# Binding the helical face of the flagellar chaperone FliS

The surface covered on FliS, a flagellar secretion chaperone from Atribacterota, is a helical face where leucines and aromatic side chains are bordered by charged residues. An 80-residue minibinder lays its first and third helices across it. All structures and outcomes here come from computational prediction of the interface, and none has been measured.

Target sequence: MNAYMNVVRSYKQNDIDTSSPLRLVVLLYDGAIRFFQLSEKAYSEGDTGKARMYILRAEKIILELLSSLNFEEGGEIAENLANLYRFIIGHCAEINETKYREIIGANCKILTGLREAWSQLEREPNPE

Starting binder sequence: MSILSPSLMKAVADLAIDLAEVAVEQLMESDDEDAKKEAKKKQKKFDKLLDEYNDEKDDEKKEEKLLAMADIVDELWDML

Predicted complex (target, then binder):
Amino acid sequence: MNAYMNVVRSYKQNDIDTSSPLRLVVLLYDGAIRFFQLSEKAYSEGDTGKARMYILRAEKIILELLSSLNFEEGGEIAENLANLYRFIIGHCAEINETKYREIIGANCKILTGLREAWSQLEREPNPE
Amino acid sequence: MSILSPSLMKAVADLAIDLAEVAVEQLMESDDEDAKKEAKKKQKKFDKLLDEYNDEKDDEKKEEKLLAMADIVDELWDML
């Protein structure tokens, strides 16, 4: 019990110290997903003004993520992320009354998948 | 390998402020007086942390305050 608990405690303490930047990215993803969900709720309630406002807030988060990419150090991973972010932004520009739920669902699915991938990297950082 | 910019902390702070405001606003529209009371309590705790975050000069401690703010946001959103 004691040796095992000490190892787990030490591991968690080190993980907290080293995981902060990735955790911040996860928080941005969670925020974007929440705004897309709020937009869908506002739209279903007939409040198209709020629905548009929440889309713009989600889009701003995605633009911040895109602008934060380090292409020189990130290489192909950064380019792949940029393409996904641009795809999400393009969906925001194409949103309309007939595809509202479909577009939000597609954006949230992409962001949830990315969020899960970033959470996994937070616990298992690249040793290189 | 870093793919993040140094402006990330500011982006998260702006987001936390927006999300806390949205959640509290929605909780205050409810008929549940216990939920409204708890939302006000969490809002006061969030505002105190935000003041401490803005005053903090040590980047590591500043980040700790921000993560505590995000925890309160998650708590508020769980109440919705």

At the start, the binder's Leu8, Val12 and Leu15, on helix 1, rest on a nonpolar strip formed by the target's Leu24, Leu28, Gly31, Phe35 and Ile61. The binder's Ser7 hydrogen-bonds to the target's Glu64. On helix 3, the binder's Asp74 forms a salt bridge with the target's Arg34, and Trp77 lies alongside it. Each mutant is made from the running best and compared with it, and mutations always refer to the binder.

## The target's leucine patch and its borders

The p.Val12Pro mutant is predicted to bind about as strongly as the starting design. The binder's Val12, on helix 1, touches the target's Leu24 and Leu28, whereas proline reaches only Leu24. The hydrogen bond from the binder's Ser7 disappears, and its Asp18 gains a salt bridge with the target's Arg57. Proline usually strains a helix, so the tolerance is notable, but the mutation is not kept.

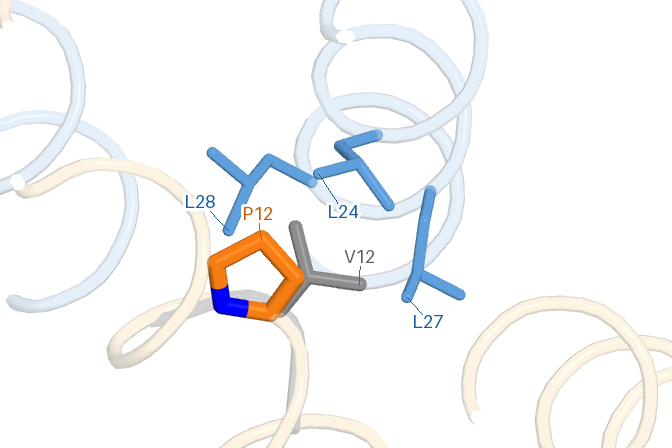
The p.Val12Pro site, with the old side chain in gray, the new one in orange and the target's Leu24, Leu27 and Leu28 in blue. Each close-up shows one of several predicted models, with close polar atoms joined by dashes; the text counts only contacts that most of the models share.

Our model estimates that p.Val22Ile with p.Leu67Gln leaves binding about the same. On helix 1, isoleucine settles against the target's Leu38, which valine only grazes. On helix 3, glutamine keeps the leucine's contacts with the target's Arg23 and Leu24, suggesting that this spot can accept a polar side chain of similar length. Neither mutation is carried forward.

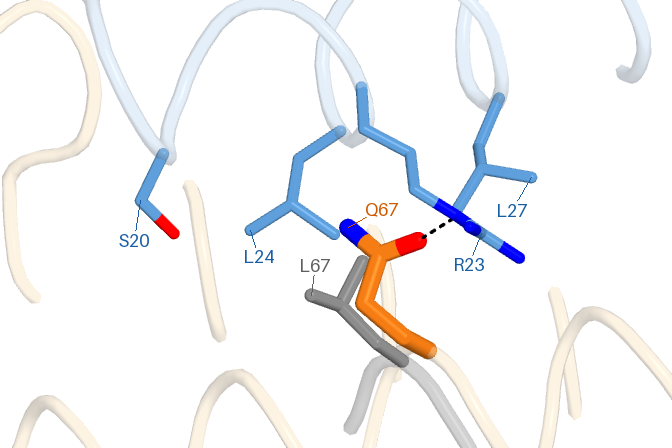
The p.Leu67Gln site beside the target's Ser20, Arg23, Leu24 and Leu27.

Next comes p.Leu4Asp with p.Val12Phe, a pair predicted to impair binding. Beforehand, the binder's Leu4, in the N-terminal loop, leans on the target's Pro21, and Val12 sits on the leucine patch. The mutant cannot be placed reliably, so its contacts are unknown. A charge replacing a nonpolar contact could be responsible, as could a rigid ring crowding the patch. Both are dropped.

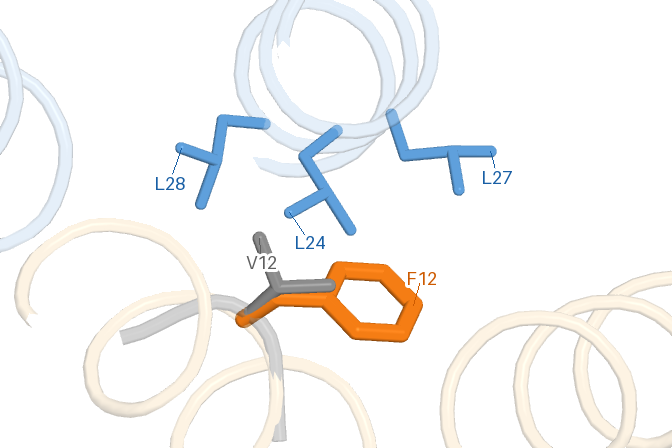
The p.Val12Phe site with the target's Leu24, Leu27 and Leu28.

The p.Ala11Val mutant is expected to bind about as well as the running best. Alanine and valine at this helix 1 position both lie against the target's Glu64, so the extra methyl groups find no new partner. Elsewhere, the binder's Asp18 pairs with the target's Arg57, while its Leu4 leaves the target's Pro21. Alanine stays.

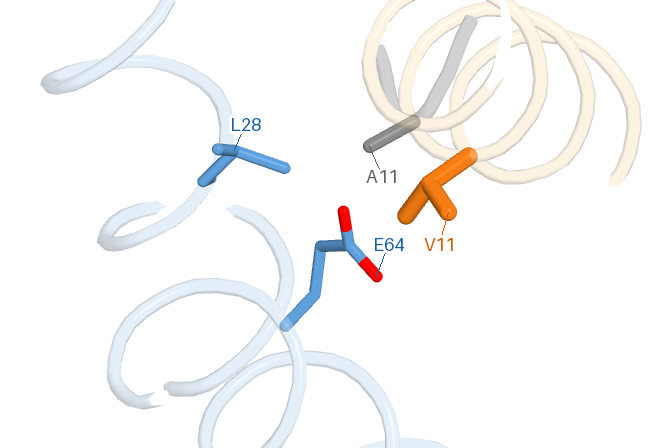
The p.Ala11Val site near the target's Leu28 and Glu64.

By our model's estimate, p.Leu8Phe with p.Val12Met makes little difference to binding. Phenylalanine, on helix 1, keeps the leucine's contact with the target's Leu28 and adds Ser68, while methionine retains both of the valine's partners. The binder shifts, however: its Leu15 leaves the target's Gly31 and Phe35, and its Val22 takes up Phe35. The larger side chains seem to redistribute the packing without improving it, and the starting design remains the running best.

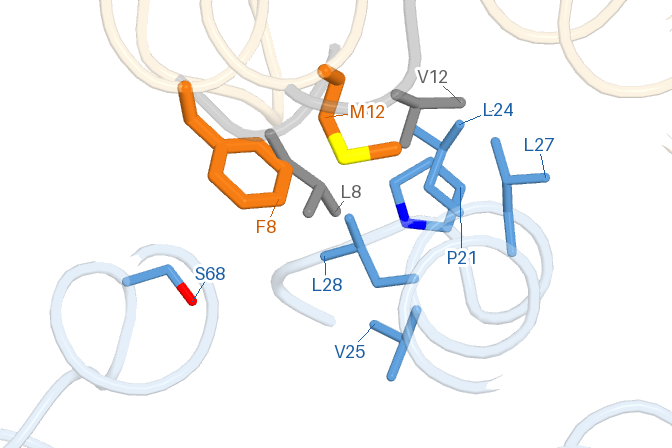
The p.Leu8Phe and p.Val12Met sites among the target's Pro21, Leu24, Val25, Leu27, Leu28 and Ser68.

## The rim around the target's Ser20

Turning to helix 3, p.Glu63Gln does not appreciably move predicted binding. The binder's Glu63 only brushes the target's Ser20, Pro21 and Leu24, whereas the uncharged glutamine rests on Leu24. Other contacts are traded, with the binder's Asp18 engaging the target's Phe35 and Arg57 and its Trp77 leaving the target's Leu38. The charge at position 63 appears dispensable, and the mutation is set aside.

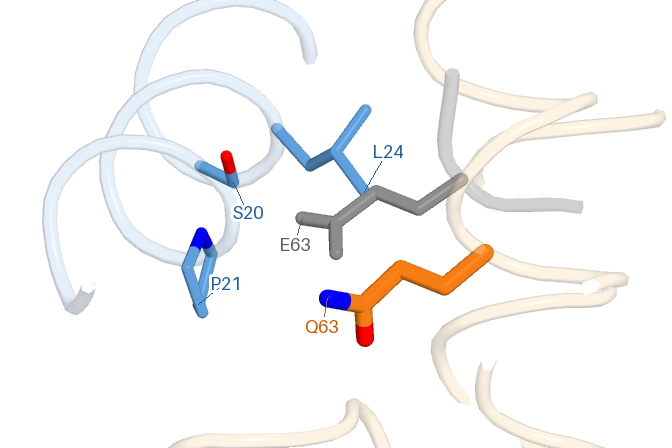
The p.Glu63Gln site facing the target's Ser20, Pro21 and Leu24.

The mutant carrying p.Asp18Asn and p.Glu63Asp is predicted to bind less strongly. On helix 1, asparagine stays as loosely associated with the target's Phe35 and Arg57 as aspartate is, but it cannot form the salt bridge seen in several earlier mutants. The shorter Asp63 has no stable contact with the target. The binder's Asp74 also nears the target's like-charged Asp30, though that happens in neutral mutants too. These small changes do not single out a cause, and the pair is discarded.

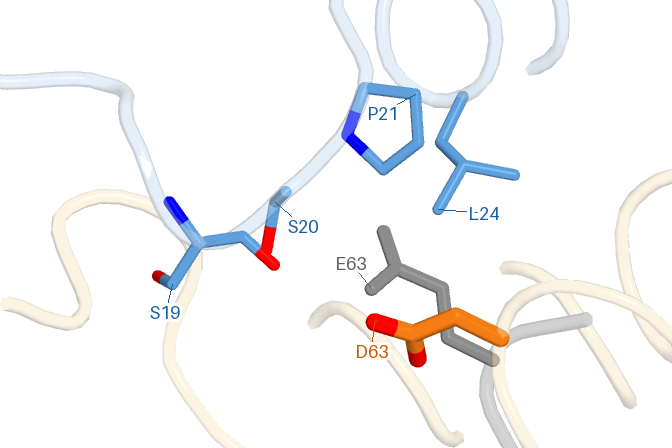
The p.Glu63Asp site near the target's Ser19, Ser20, Pro21 and Leu24.

## Along the face from the target's Leu28 to Leu38

Our model estimates that p.Trp77Phe boosts binding. Tryptophan, near the end of helix 3, covers the target's Arg34 and Leu38, while phenylalanine contacts only Arg34 in this structure. The hydrogen bond from the binder's Ser7 is lost as well, so the contacts do not explain the gain. The smaller ring may simply fit better along the arginine side chain. This mutant becomes the running best.

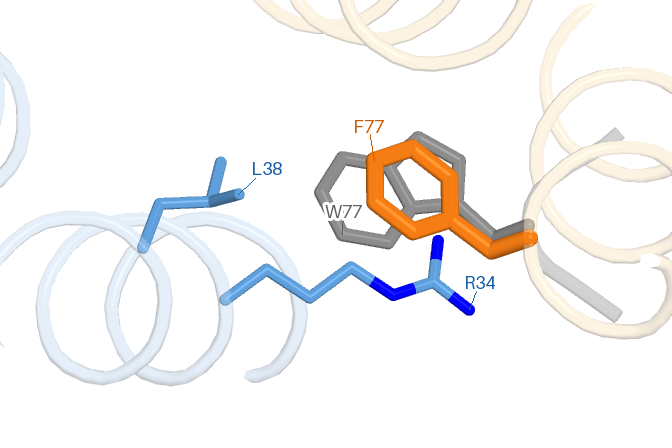
The p.Trp77Phe site with the target's Arg34 and Leu38.

Back on helix 1, p.Leu8Phe with p.Ala11Met weakens predicted binding. Phenylalanine adds the target's Leu24 to the existing Leu28 contact, and methionine reaches the target's Leu28 as well as Glu64. More contact is evidently no guarantee of a better fit, and two enlarged side chains a turn apart may crowd each other. Since Phe8 also appears in a neutral mutant, the fault could lie with methionine or with the combination. Neither is retained.

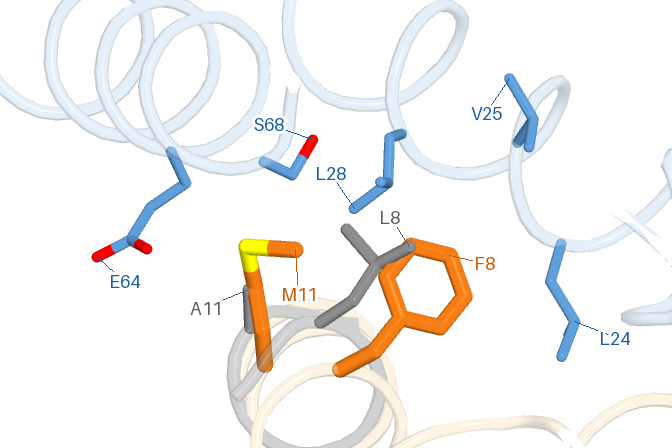
The p.Leu8Phe and p.Ala11Met sites beside the target's Leu24, Val25, Leu28, Glu64 and Ser68.

The p.Val22Ala and p.Asp74Trp double mutant is expected to bind far less strongly. In the running best, the binder's Val22 touches the target's Leu38, and its Asp74 pairs with the target's Arg34. No dependable binding arrangement emerges for the mutant. Alanine removes nonpolar bulk, and tryptophan puts a large ring in place of a salt-bridging charge, so either could account for the loss. Both are rejected.

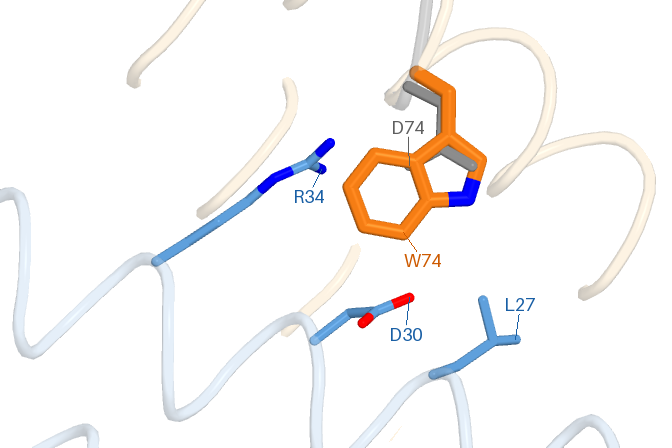
The p.Asp74Trp mutant overlaid on the earlier design's pose, with the target's Leu27, Asp30 and Arg34.

Our model estimates that p.Val22Asn alone sharply diminishes binding. The valine's contact with the target's Leu38 gives way to a complex too uncertain to interpret. Asparagine is close to valine in size, but its amide needs hydrogen-bond partners that a leucine cannot supply. Together with the tolerated isoleucine, this suggests that position 22 needs a nonpolar side chain. Valine is kept.

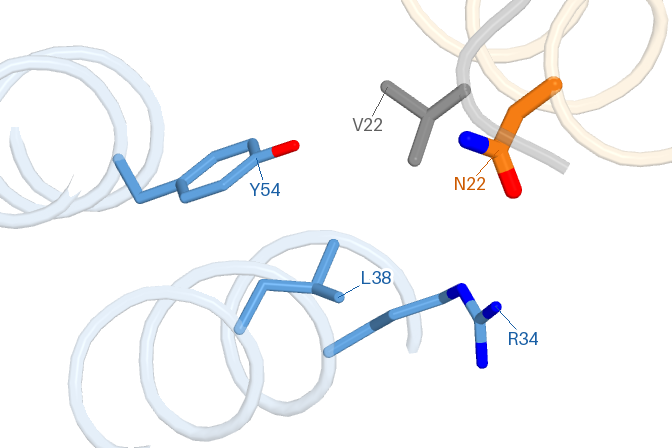
The p.Val22Asn site with the target's Arg34, Leu38 and Tyr54.

On helix 3, p.Phe77Thr is predicted to impair binding severely. Phenylalanine lies along the target's Arg34, which the short threonine scarcely reaches. The binder moves, its Leu19 losing the target's Arg34 and its Val22 losing Leu38, and a new salt bridge from its Asp14 to the target's Lys60 does not compensate. Both aromatic residues outperform threonine, implying that a broad ring helps seat this end of the binder. Phenylalanine stays.

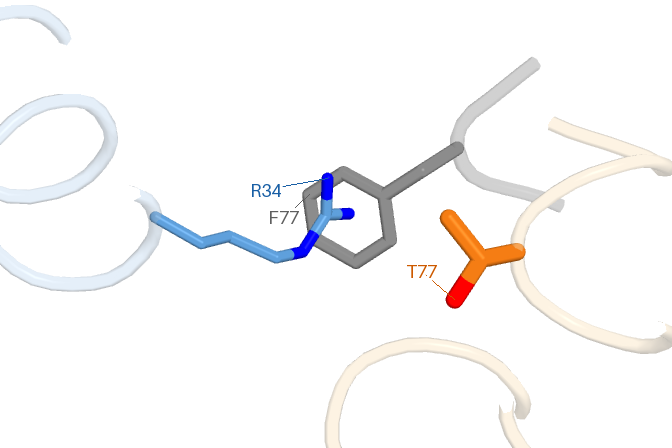
The p.Phe77Thr site next to the target's Arg34.

## The target's Arg34 and Glu64

The mutant combining p.Ser7Arg and p.Leu19Glu is predicted to bind far more strongly. In the running best, Ser7 has no lasting partner, but arginine extends from helix 1 to form a salt bridge with the target's Glu64 and a hydrogen bond with its Ser67. Farther along that helix, glutamate preserves the leucine's contacts with the target's Arg34 and Phe35 and adds a salt bridge to Arg34. Both side chains offer a nonpolar stem and a complementary charged tip, although their contributions cannot be separated. The pair is carried forward as the running best.

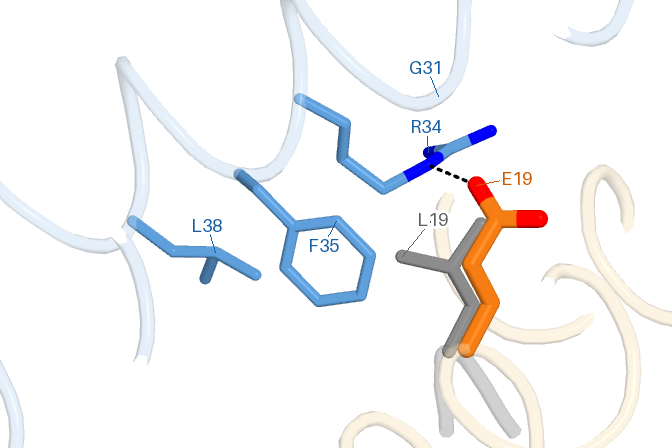
The p.Leu19Glu site with the target's Gly31, Arg34, Phe35 and Leu38.

In our model, p.Glu19Lys with p.Glu60Asp greatly diminishes binding. Lysine loses the glutamate's hold on the target's Arg34 and Phe35, and the salt bridge from the binder's Asp74 to Arg34 goes too. On helix 3, Glu60 has no regular partner, while aspartate sits near the target's like-charged Asp17. Repulsion between lysine and arginine is a plausible main cause, but the clash of acids may contribute. Neither mutation is adopted.

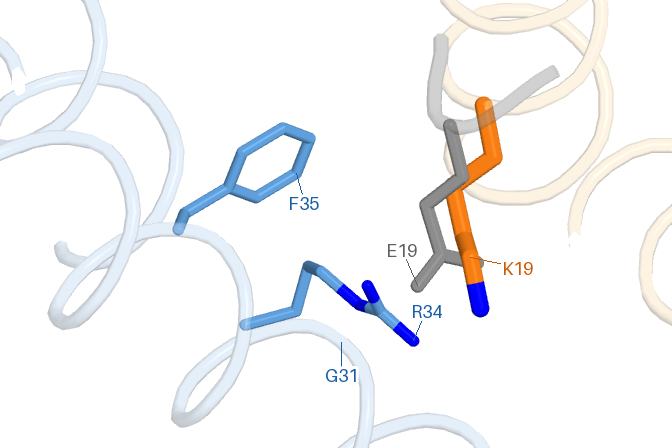
The p.Glu19Lys site facing the target's Gly31, Arg34 and Phe35.

## The edge by the target's Asp17 and Pro21

Taken alone, p.Glu60Pro leaves predicted binding essentially where it is. Neither glutamate nor proline at this helix 3 position makes sustained contact with the target, which likely explains why so different a side chain matters so little. The running best is unchanged.

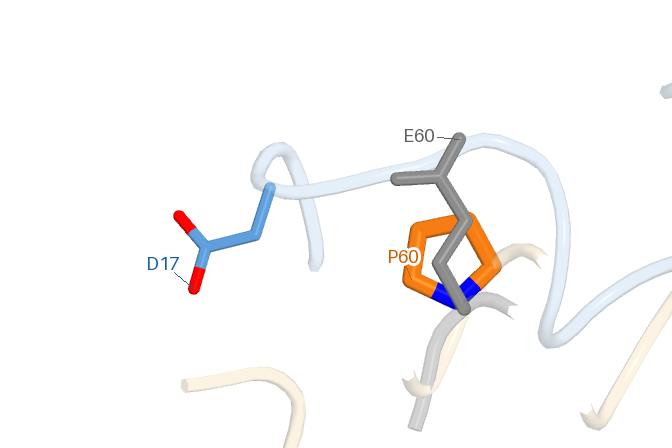
The p.Glu60Pro site and the target's Asp17.

The p.Ser5Thr and p.Glu60Asn double mutant is expected to bind about as strongly as the running best. In the N-terminal loop, serine has no consistent partner and threonine just skims the target's Pro21. Asparagine, like glutamate, stays clear of the target, and the binder's Leu8 loses its contact with the target's Leu28. Both positions appear peripheral, and neither mutation is kept.

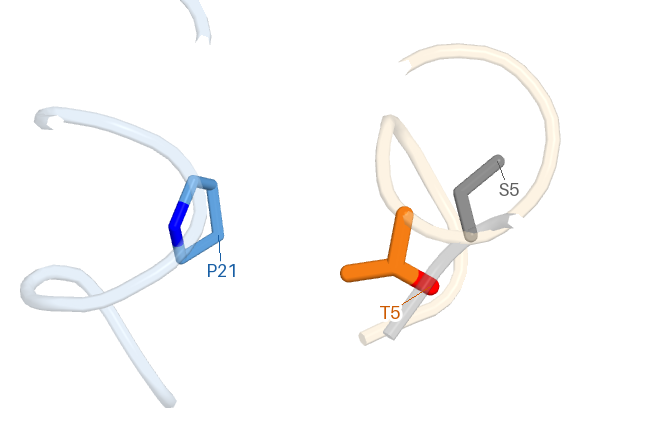
The p.Ser5Thr site beside the target's Pro21.

## The resulting interface

The overall best design carries p.Ser7Arg, p.Leu19Glu and p.Trp77Phe. It is predicted to bind far more strongly than the start, with a confidently modelled interface.

Final binder sequence: MSILSPRLMKAVADLAIDEAEVAVEQLMESDDEDAKKEAKKKQKKFDKLLDEYNDEKDDEKKEEKLLAMADIVDELFDML

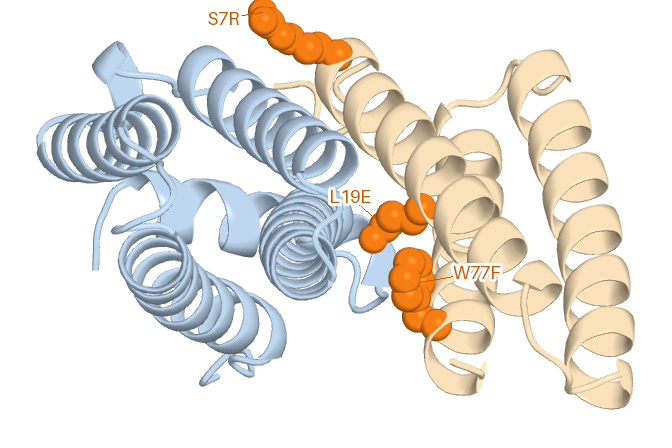
The whole final complex, with the target in pale blue, the binder in pale orange and the side chains that differ from the start as orange spheres.

The predictions favor a nonpolar center with complementary charges on either side. The binder's Leu8, Val12, Leu15 and Ala70 cover the target's Leu24, Leu27, Leu28 and Phe35, and no mutant adding bulk at binder positions 8, 11 or 12 improves on them. Binder position 22 suits valine or isoleucine, near the target's Leu38 and Tyr54.

The target's Arg34 is best served by acids at binder positions 19 and 74 and an aromatic ring at 77, preferably phenylalanine, which also reaches the target's Leu38 in the final model. Across the face, the target's Glu64 and Ser67 suit an arginine at binder position 7, though its predicted benefit is seen only together with Glu19.

The predictions argue against asparagine at binder position 22 and threonine at 77. On the less direct evidence of double mutants, they also discourage a positive charge at 19 and a bulky replacement for the acid at 74. Binder positions 5 and 60 offer little to gain, and aspartate at 60 risks repulsion from the target's Asp17.